Nanobody mutations at a helical site on RhuM

The site on the RhuM protein from Bacteroidales posed a problem of mixed chemistry. Its helices and loops presented aliphatic and aromatic side chains right beside charged ones, so a binder had to cover nonpolar surface without burying charges unpaired. All structures and effects on binding described here were calculated, and none was measured.

Target sequence: MKRGIIIIENKTVSVTGNEVWMTATEIAGLFHAGVPAVNAAIKAVRKSDVLNDYEVCRYMRLENGLHADVYALEIIIPIAFRLNTYCTHVFRRWWKTEKYGRKL

Starting nanobody (VHH) sequence: QVQLVESGGGLVQPGGSLRLSCAASGSLSSFDYVGWYRQAPGEQRESVASMFTEVFRRYADSVKGRFTISRDNAKNTVALQMNSLKPEDTAVYYCHAARFTIGDIQAYWGQGTQVTVSS

Structure prediction before any mutation:
Amino acid sequence: MKRGIIIIENKTVSVTGNEVWMTATEIAGLFHAGVPAVNAAIKAVRKSDVLNDYEVCRYMRLENGLHADVYALEIIIPIAFRLNTYCTHVFRRWWKTEKYGRKL
Amino acid sequence: QVQLVESGGGLVQPGGSLRLSCAASGSLSSFDYVGWYRQAPGEQRESVASMFTEVFRRYADSVKGRFTISRDNAKNTVALQMNSLKPEDTAVYYCHAARFTIGDIQAYWGQGTQVTVSS
Repeated sequence: MKRGIIIIENKTVSVTGNEVWMTATEIAGLFHAGVPAVNAAIKAVRKSDVLNDYEVCRYMRLENGLHADVYALEIIIPIAFRLNTYCTHVFRRWWKTEKYGRKL
Repeated sequence: QVQLVESGGGLVQPGGSLRLSCAASGSLSSFDYVGWYRQAPGEQRESVASMFTEVFRRYADSVKGRFTISRDNAKNTVALQMNSLKPEDTAVYYCHAARFTIGDIQAYWGQGTQVTVSS
């Protein structure tokens, strides 16, 4: 297993690896949102001029041996800004703090 | 409206180095994402390197170990150090920055700087 995963526990955000790659199901679990809402948010973010789809979406073999589409931070972060849950609020606060140079 | 202006491009021999710089008219600290993209003639634009915070950096596989992205918020610039250049690195290089707000992505692009790697 080589991919990083974002976790929210007790109002604390942490990352478990070096480079974040998460499935739509993992993003849904992270933000406590439905998979359909996450998929719609992914679609909306990918339509923007911000990202190159070839660099932020990969088809990857997971640690359980199954293959899935995984998404980079470039997609995950703006999803937190499109969904309105307690966990997206916690994530956005953490992101603004980390953006200004705070360490994890 | 933010303007991004690239500099540092030029002609270089294979194995050489260049340092690209991107100056912003607004505060770079307001952006969630800064990065470098490149586009060769007849090709799609591709991400080269990006930076979300002082810590989170990502590089295209083709440039890992050769290119380094950095930013200097005091000088309001983002840079790309390009070492061990190859002819395949020939492209127009674009500076890119984005700000994430509720329900929106505000994205900005520079006009580009030409990098040519040839004998």

Residues were numbered sequentially along each chain, not by an antibody scheme. In the starting model, the binder's CDR3 laid Phe100 against target Ile77, Pro78 and Phe81, while CDR2 set Phe52 against target Leu73, Glu74, Ile77 and Trp95. Binder Asp32 and Arg58 formed salt bridges with target Lys99 and Glu74, respectively. Each step was compared with the working design, the best sequence up to that point, and only improvements were carried forward.

Step 1, S30D in CDR1, left predicted binding essentially unchanged. Serine had no steady partner, and aspartate only grazed target Lys99, probably too loosely for the opposite charges to matter.

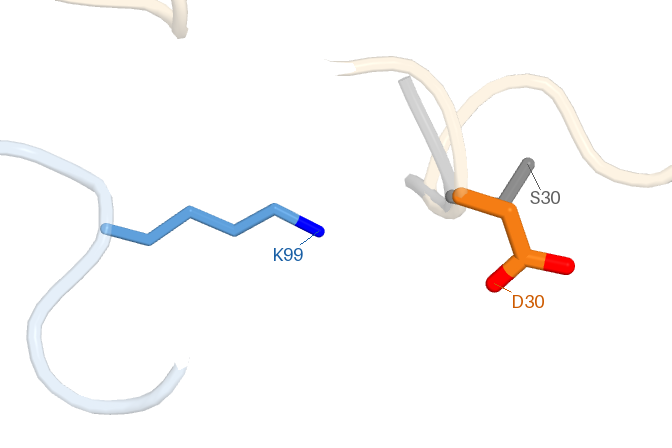
S30D beside target Lys99, with the old side chain gray, the new one orange and target residues blue. In every panel, a dashed line is a polar contact in that particular model; some don't hold up in repeat predictions, and the text doesn't count them.

Step 2 made I102P in CDR3, which the calculation disfavored. Isoleucine had rested against target Arg92, whereas proline merely brushed target Phe81, and binder Ile105 lost contact with target Pro78. Proline's shorter reach and restricted backbone may both have impaired the loop's fit.

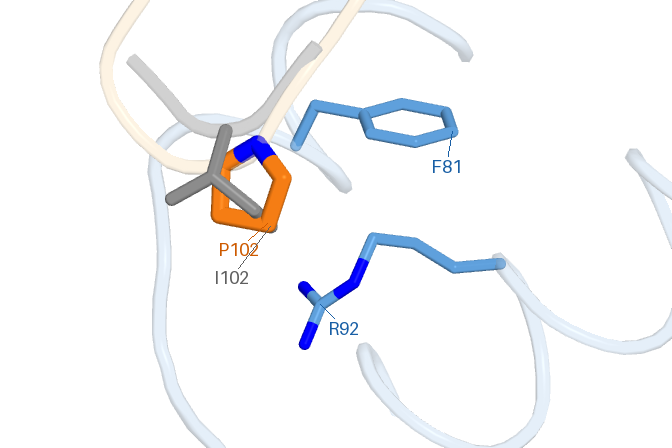
I102P with target Phe81 and Arg92.

Step 3 tried I102A and gave a far poorer predicted binder. The variant could not be placed reliably on the target. Alanine presumably offered too little surface to replace isoleucine against target Arg92.

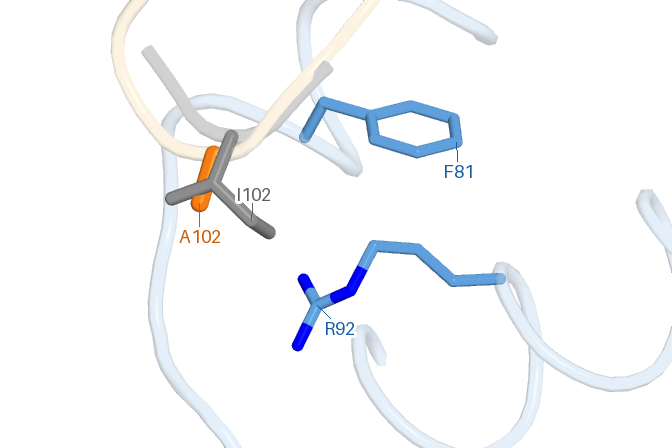
I102A with target Phe81 and Arg92.

Step 4 paired R58L in CDR2 with I105V in CDR3 and was strongly disfavored by the calculation. No dependable complex emerged. Leucine could not reproduce the arginine's salt bridge to target Glu74 or its hydrogen bond to the backbone of target Glu55, and valine shortened a side chain that had covered target Val50 and Pro78. Either loss could have contributed.

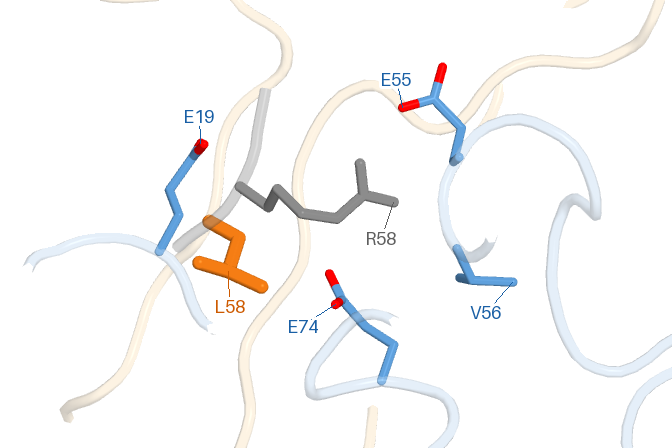
R58L with target Glu19, Glu55, Val56 and Glu74.

In step 5, T101K in CDR3 was neither favored nor disfavored by the calculation. Threonine and lysine alike only skimmed target Phe81, suggesting a position at the margin of the interface.

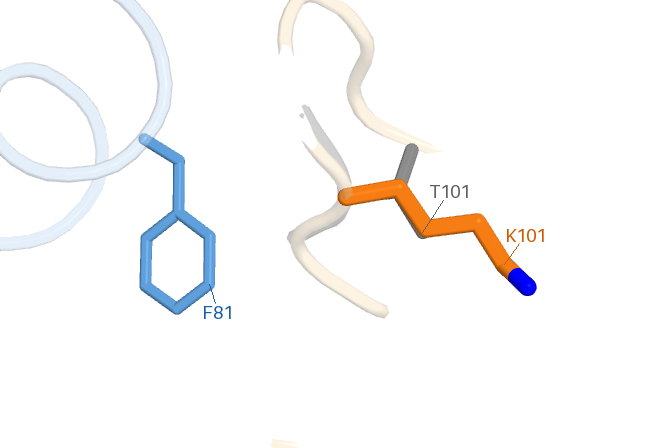
T101K with target Phe81.

Step 6 combined F52L and R58S in CDR2, producing a poorer predicted binder. Leucine met the same target residues as phenylalanine had. Serine hydrogen-bonded to target Glu74 but offered it no countercharge, and the salt bridge between binder Asp32 and target Lys99 also disappeared. Binder Ser47 gained a backbone hydrogen bond to target Tyr54. The contacts pointed toward the missing arginine as the cause, although neither mutation was tested alone.

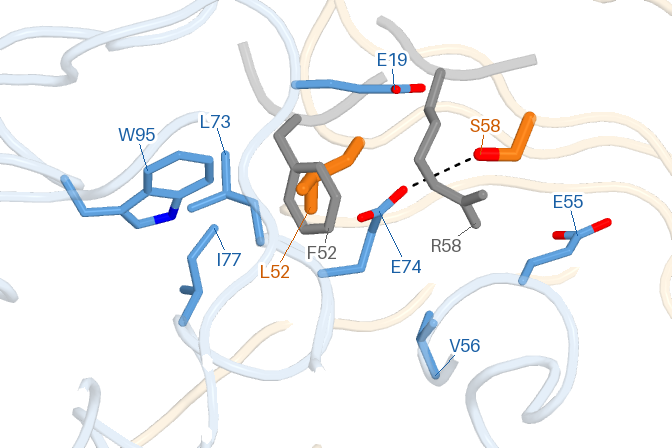
F52L and R58S with target residues including Glu55, Leu73, Glu74, Ile77 and Trp95.

Step 7 joined F52L to the CDR3 mutations I102A, G103A and I105V, and the calculation strongly disfavored the set. The binding orientation became uncertain. Binder Gly103 had made a backbone-to-backbone hydrogen bond with target Phe81, which an added methyl group might have disturbed, but I102A alone had already caused a large loss.

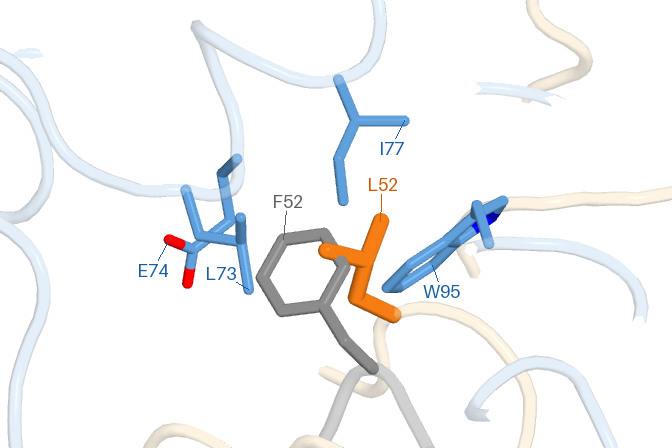
F52L with target Leu73, Glu74, Ile77 and Trp95.

Step 8, H96R at the base of CDR3, gave a comparable predicted binder. Arginine still touched target Val50, while its hydrogen bond went to the backbone of target Asp49 instead of Val50. Binder Ile105 likewise traded target Pro78 for Ser48. These exchanges appeared to balance out.

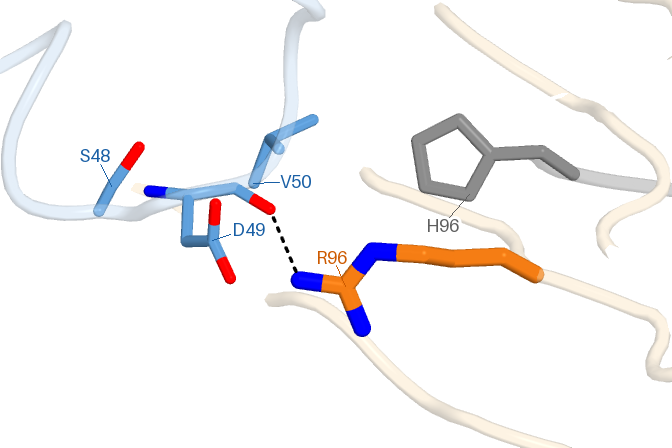
H96R with target Ser48, Asp49 and Val50.

Step 9 introduced F100S in CDR3, and a much poorer predicted binder resulted. No trustworthy placement was found. A small polar serine probably could not cover the nonpolar patch of target Ile77, Pro78 and Phe81 where the ring had sat.

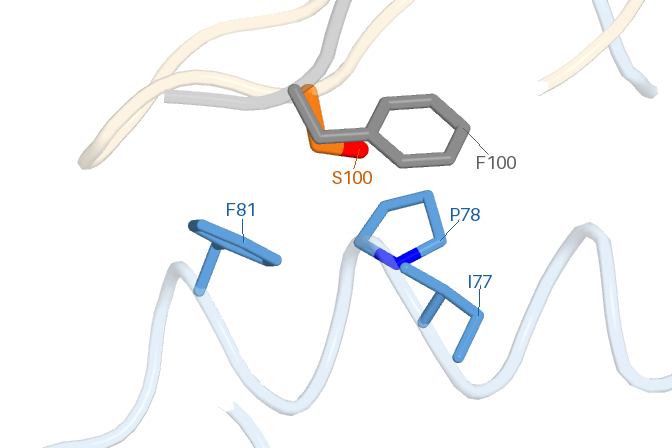
F100S with target Ile77, Pro78 and Phe81.

Step 10 made S29I in CDR1 and I105L in CDR3, a pair disfavored by the calculation. Binder position 29 stayed in marginal contact with target Lys99. Leucine retained target Val50 but missed Pro78, and binder His96 lost its hydrogen bond to the Val50 backbone. Altered branching may have worsened the fit, though the Pro78 contact had also vanished without penalty in steps 1 and 8.

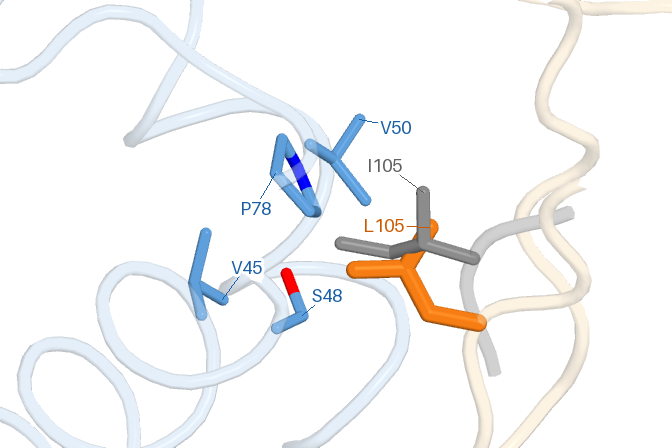
I105L with target Val45, Ser48, Val50 and Pro78.

Step 11 paired V55R in CDR2 with F100Y in CDR3 and gave a far better predicted binder, which became the working design. Valine had made no steady contact, whereas the longer arginine donated a hydrogen bond to the backbone of target Val15, plausibly adding an anchor on that strand. Tyrosine covered the same patch as phenylalanine. The gain came even though binder Asp32 stopped packing against target Trp95 and binder His96 lost its hydrogen bond to target Val50.

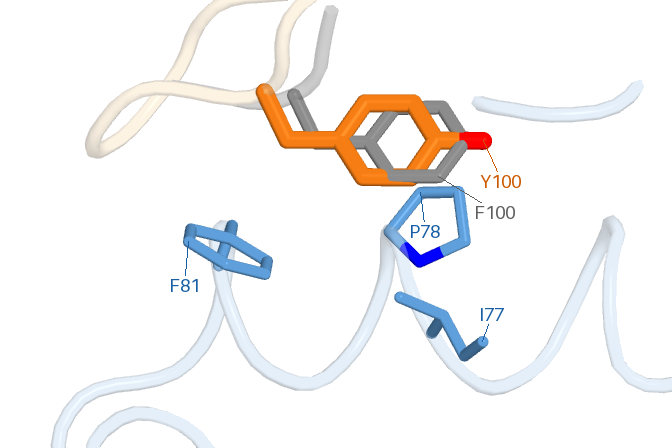
F100Y with target Ile77, Pro78 and Phe81.

Step 12 spread D32L, Y33F, F52Y and T101A across the three CDRs, and the calculation disfavored them heavily. Binder Leu32 lay against target Trp95 but gave up aspartate's hydrogen bond to it and the salt bridge to target Lys99. Binder Tyr52 added hydrogen bonds to target Glu74, while positions 33 and 101 kept their contacts. In the binder framework, Glu46 approached the like-charged target Glu55, and Tyr37 lost its hydrogen bond to target Val50. Lost polar pairing and new repulsion may have outweighed the added bonds, but no single mutation could be blamed.

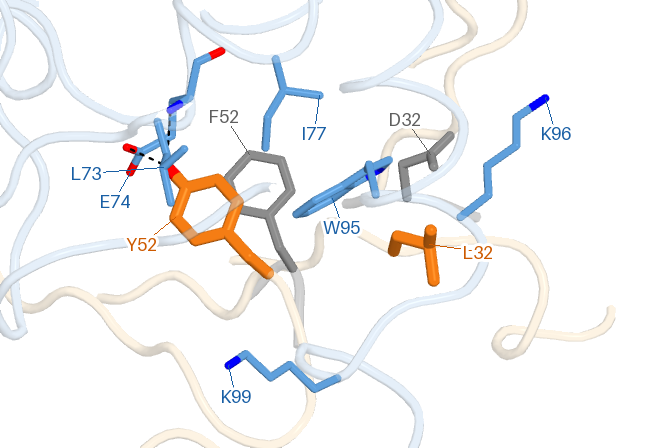
F52Y and D32L with target Leu73, Glu74, Ile77, Trp95, Lys96 and Lys99.

Step 13, the reversion Y100F, made no appreciable difference to predicted binding, so the working design kept tyrosine. Both rings covered target Ile77, Pro78 and Phe81, and the hydroxyl seemed dispensable. Because this variant differed from the start only by V55R, it singled out the arginine as the main source of the gain in step 11.

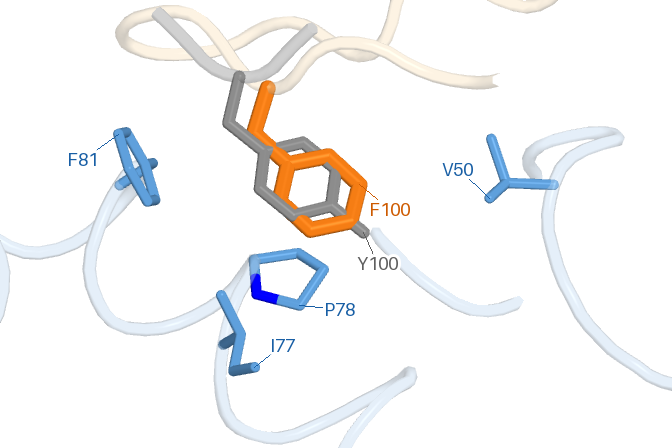
Y100F with target Val50, Ile77, Pro78 and Phe81.

Step 14 combined S50G, T53I and R58G in CDR2 with Y100S, yielding a far poorer predicted binder. The complex could not be modelled with confidence. The set removed both the charge paired with target Glu74 and the ring over target Ile77, Pro78 and Phe81. Judging from step 9, losing the ring might have been enough.

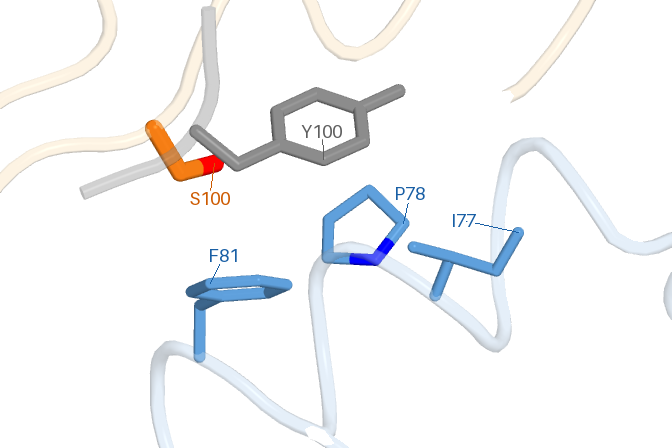
Y100S laid onto the earlier design's pose, with target Ile77, Pro78 and Phe81.

Step 15 made S29A, F52L, T53S and Y100F, which the calculation favored, and all four entered the working design. In CDR2, threonine had only packed against target Glu98, whereas serine hydrogen-bonded to it and also touched target Trp95 and Lys99. Binder Ala29 preserved the packing and backbone hydrogen bond with the target's own Tyr100, and binder Leu52 and Phe100 kept their predecessors' partners. Binder Tyr33 and Tyr37 gained contacts with target Leu51 and Asn52, respectively, while binder His96 left target Val50. The smaller serine may have positioned its hydroxyl more easily, but its contribution was not isolated.

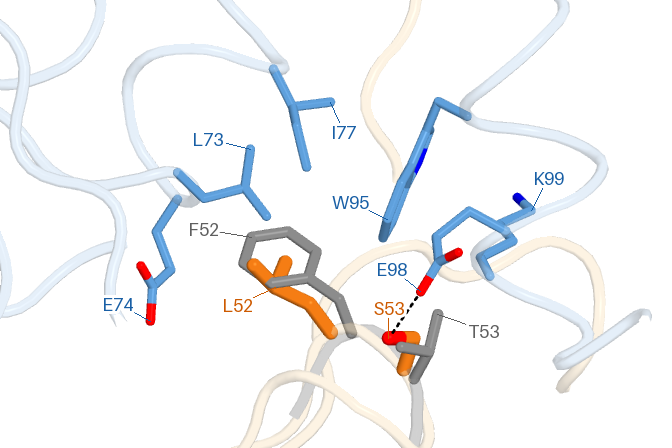
F52L and T53S with target Leu73, Glu74, Ile77, Trp95, Glu98 and Lys99.

In step 16, S30D in CDR1 and F56M in CDR2 gave a poorer predicted binder. The phenyl ring had spanned target Val15, Leu73 and Glu98, of which methionine reached only Leu73. Binder Asp30 gained a backbone hydrogen bond to target Lys99, but binder Ala29 no longer packed against target Tyr100, and binder Tyr37 parted from target Asn52. Since S30D had been neutral in the starting design, replacing a broad ring with a flexible chain was the likelier cause.

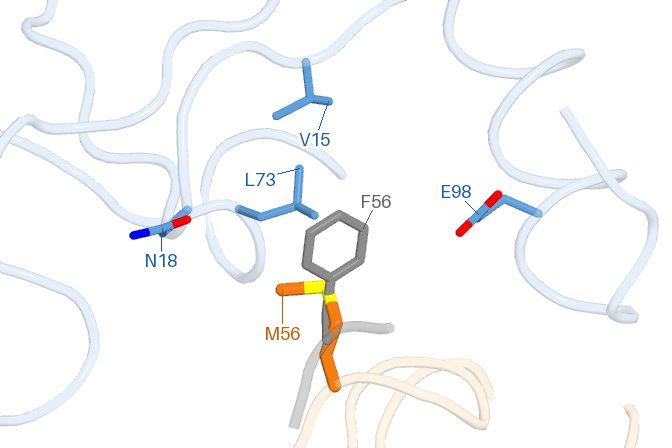
F56M with target Val15, Asn18, Leu73 and Glu98.

Step 17 introduced A98L in CDR3, which was favored by the calculation and retained. Alanine had scarcely reached target Val50, while leucine settled against both Val50 and Leu51. The larger aliphatic side chain probably filled unused space beside this nonpolar stretch of target loop.

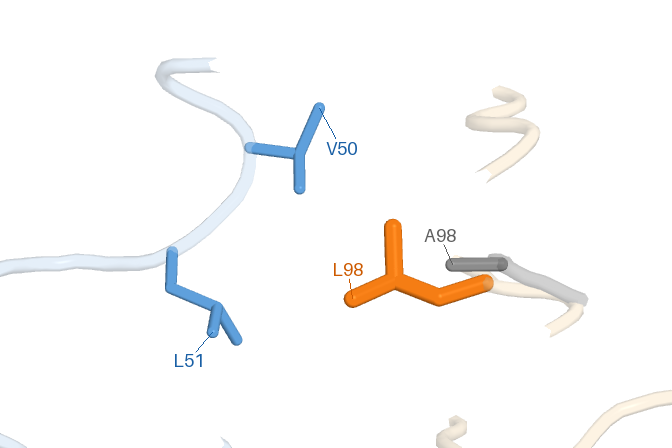
A98L with target Val50 and Leu51.

The best design overall carried S29A, F52L, T53S, V55R and A98L, with position 100 back at phenylalanine. It was a far better predicted binder than the start, and its interface was modelled with confidence.

Final sequence: QVQLVESGGGLVQPGGSLRLSCAASGSLASFDYVGWYRQAPGEQRESVASMLSERFRRYADSVKGRFTISRDNAKNTVALQMNSLKPEDTAVYYCHALRFTIGDIQAYWGQGTQVTVSS

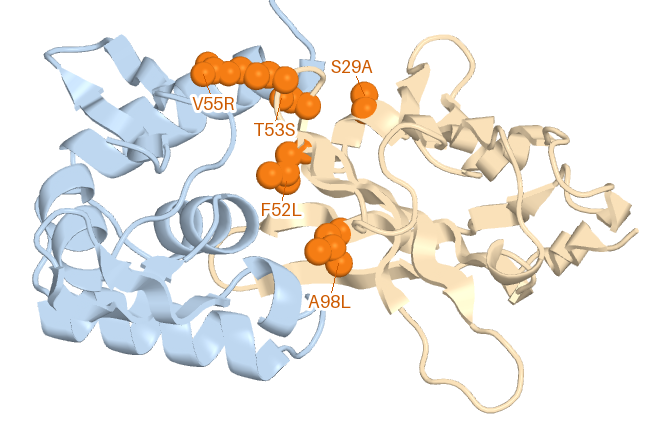
The whole final complex, with the target pale blue, the binder pale orange and side chains that differ from the start as orange spheres.

Taken together, the predictions favored a nonpolar CDR3. That meant an aromatic ring at binder position 100 over target Ile77, Pro78 and Phe81, leucine at 98 against target Val50 and Leu51, and isoleucine at 102, which ended up against target Phe81. Binder Gly103 and Ile105 also held contacts, though they were changed only in combinations. In CDR2, position 52 accommodated leucine or phenylalanine, while 56 appeared to prefer a ring.

Around this packing, the predictions favored matched polar groups, most clearly binder Arg55, which reached the target backbone at Val15 and Gly17. Combined mutations also supported binder Arg58 pairing with target Glu19 and Glu74, binder Asp32 with target Trp95 and Lys99, and binder Ser53 with target Glu98. Added charge at binder positions 30, 96 and 101 brought no predicted benefit. The calculations argued against shrinking the side chains at 100 or 102 and, less directly, against removing the charges at 32 or 58.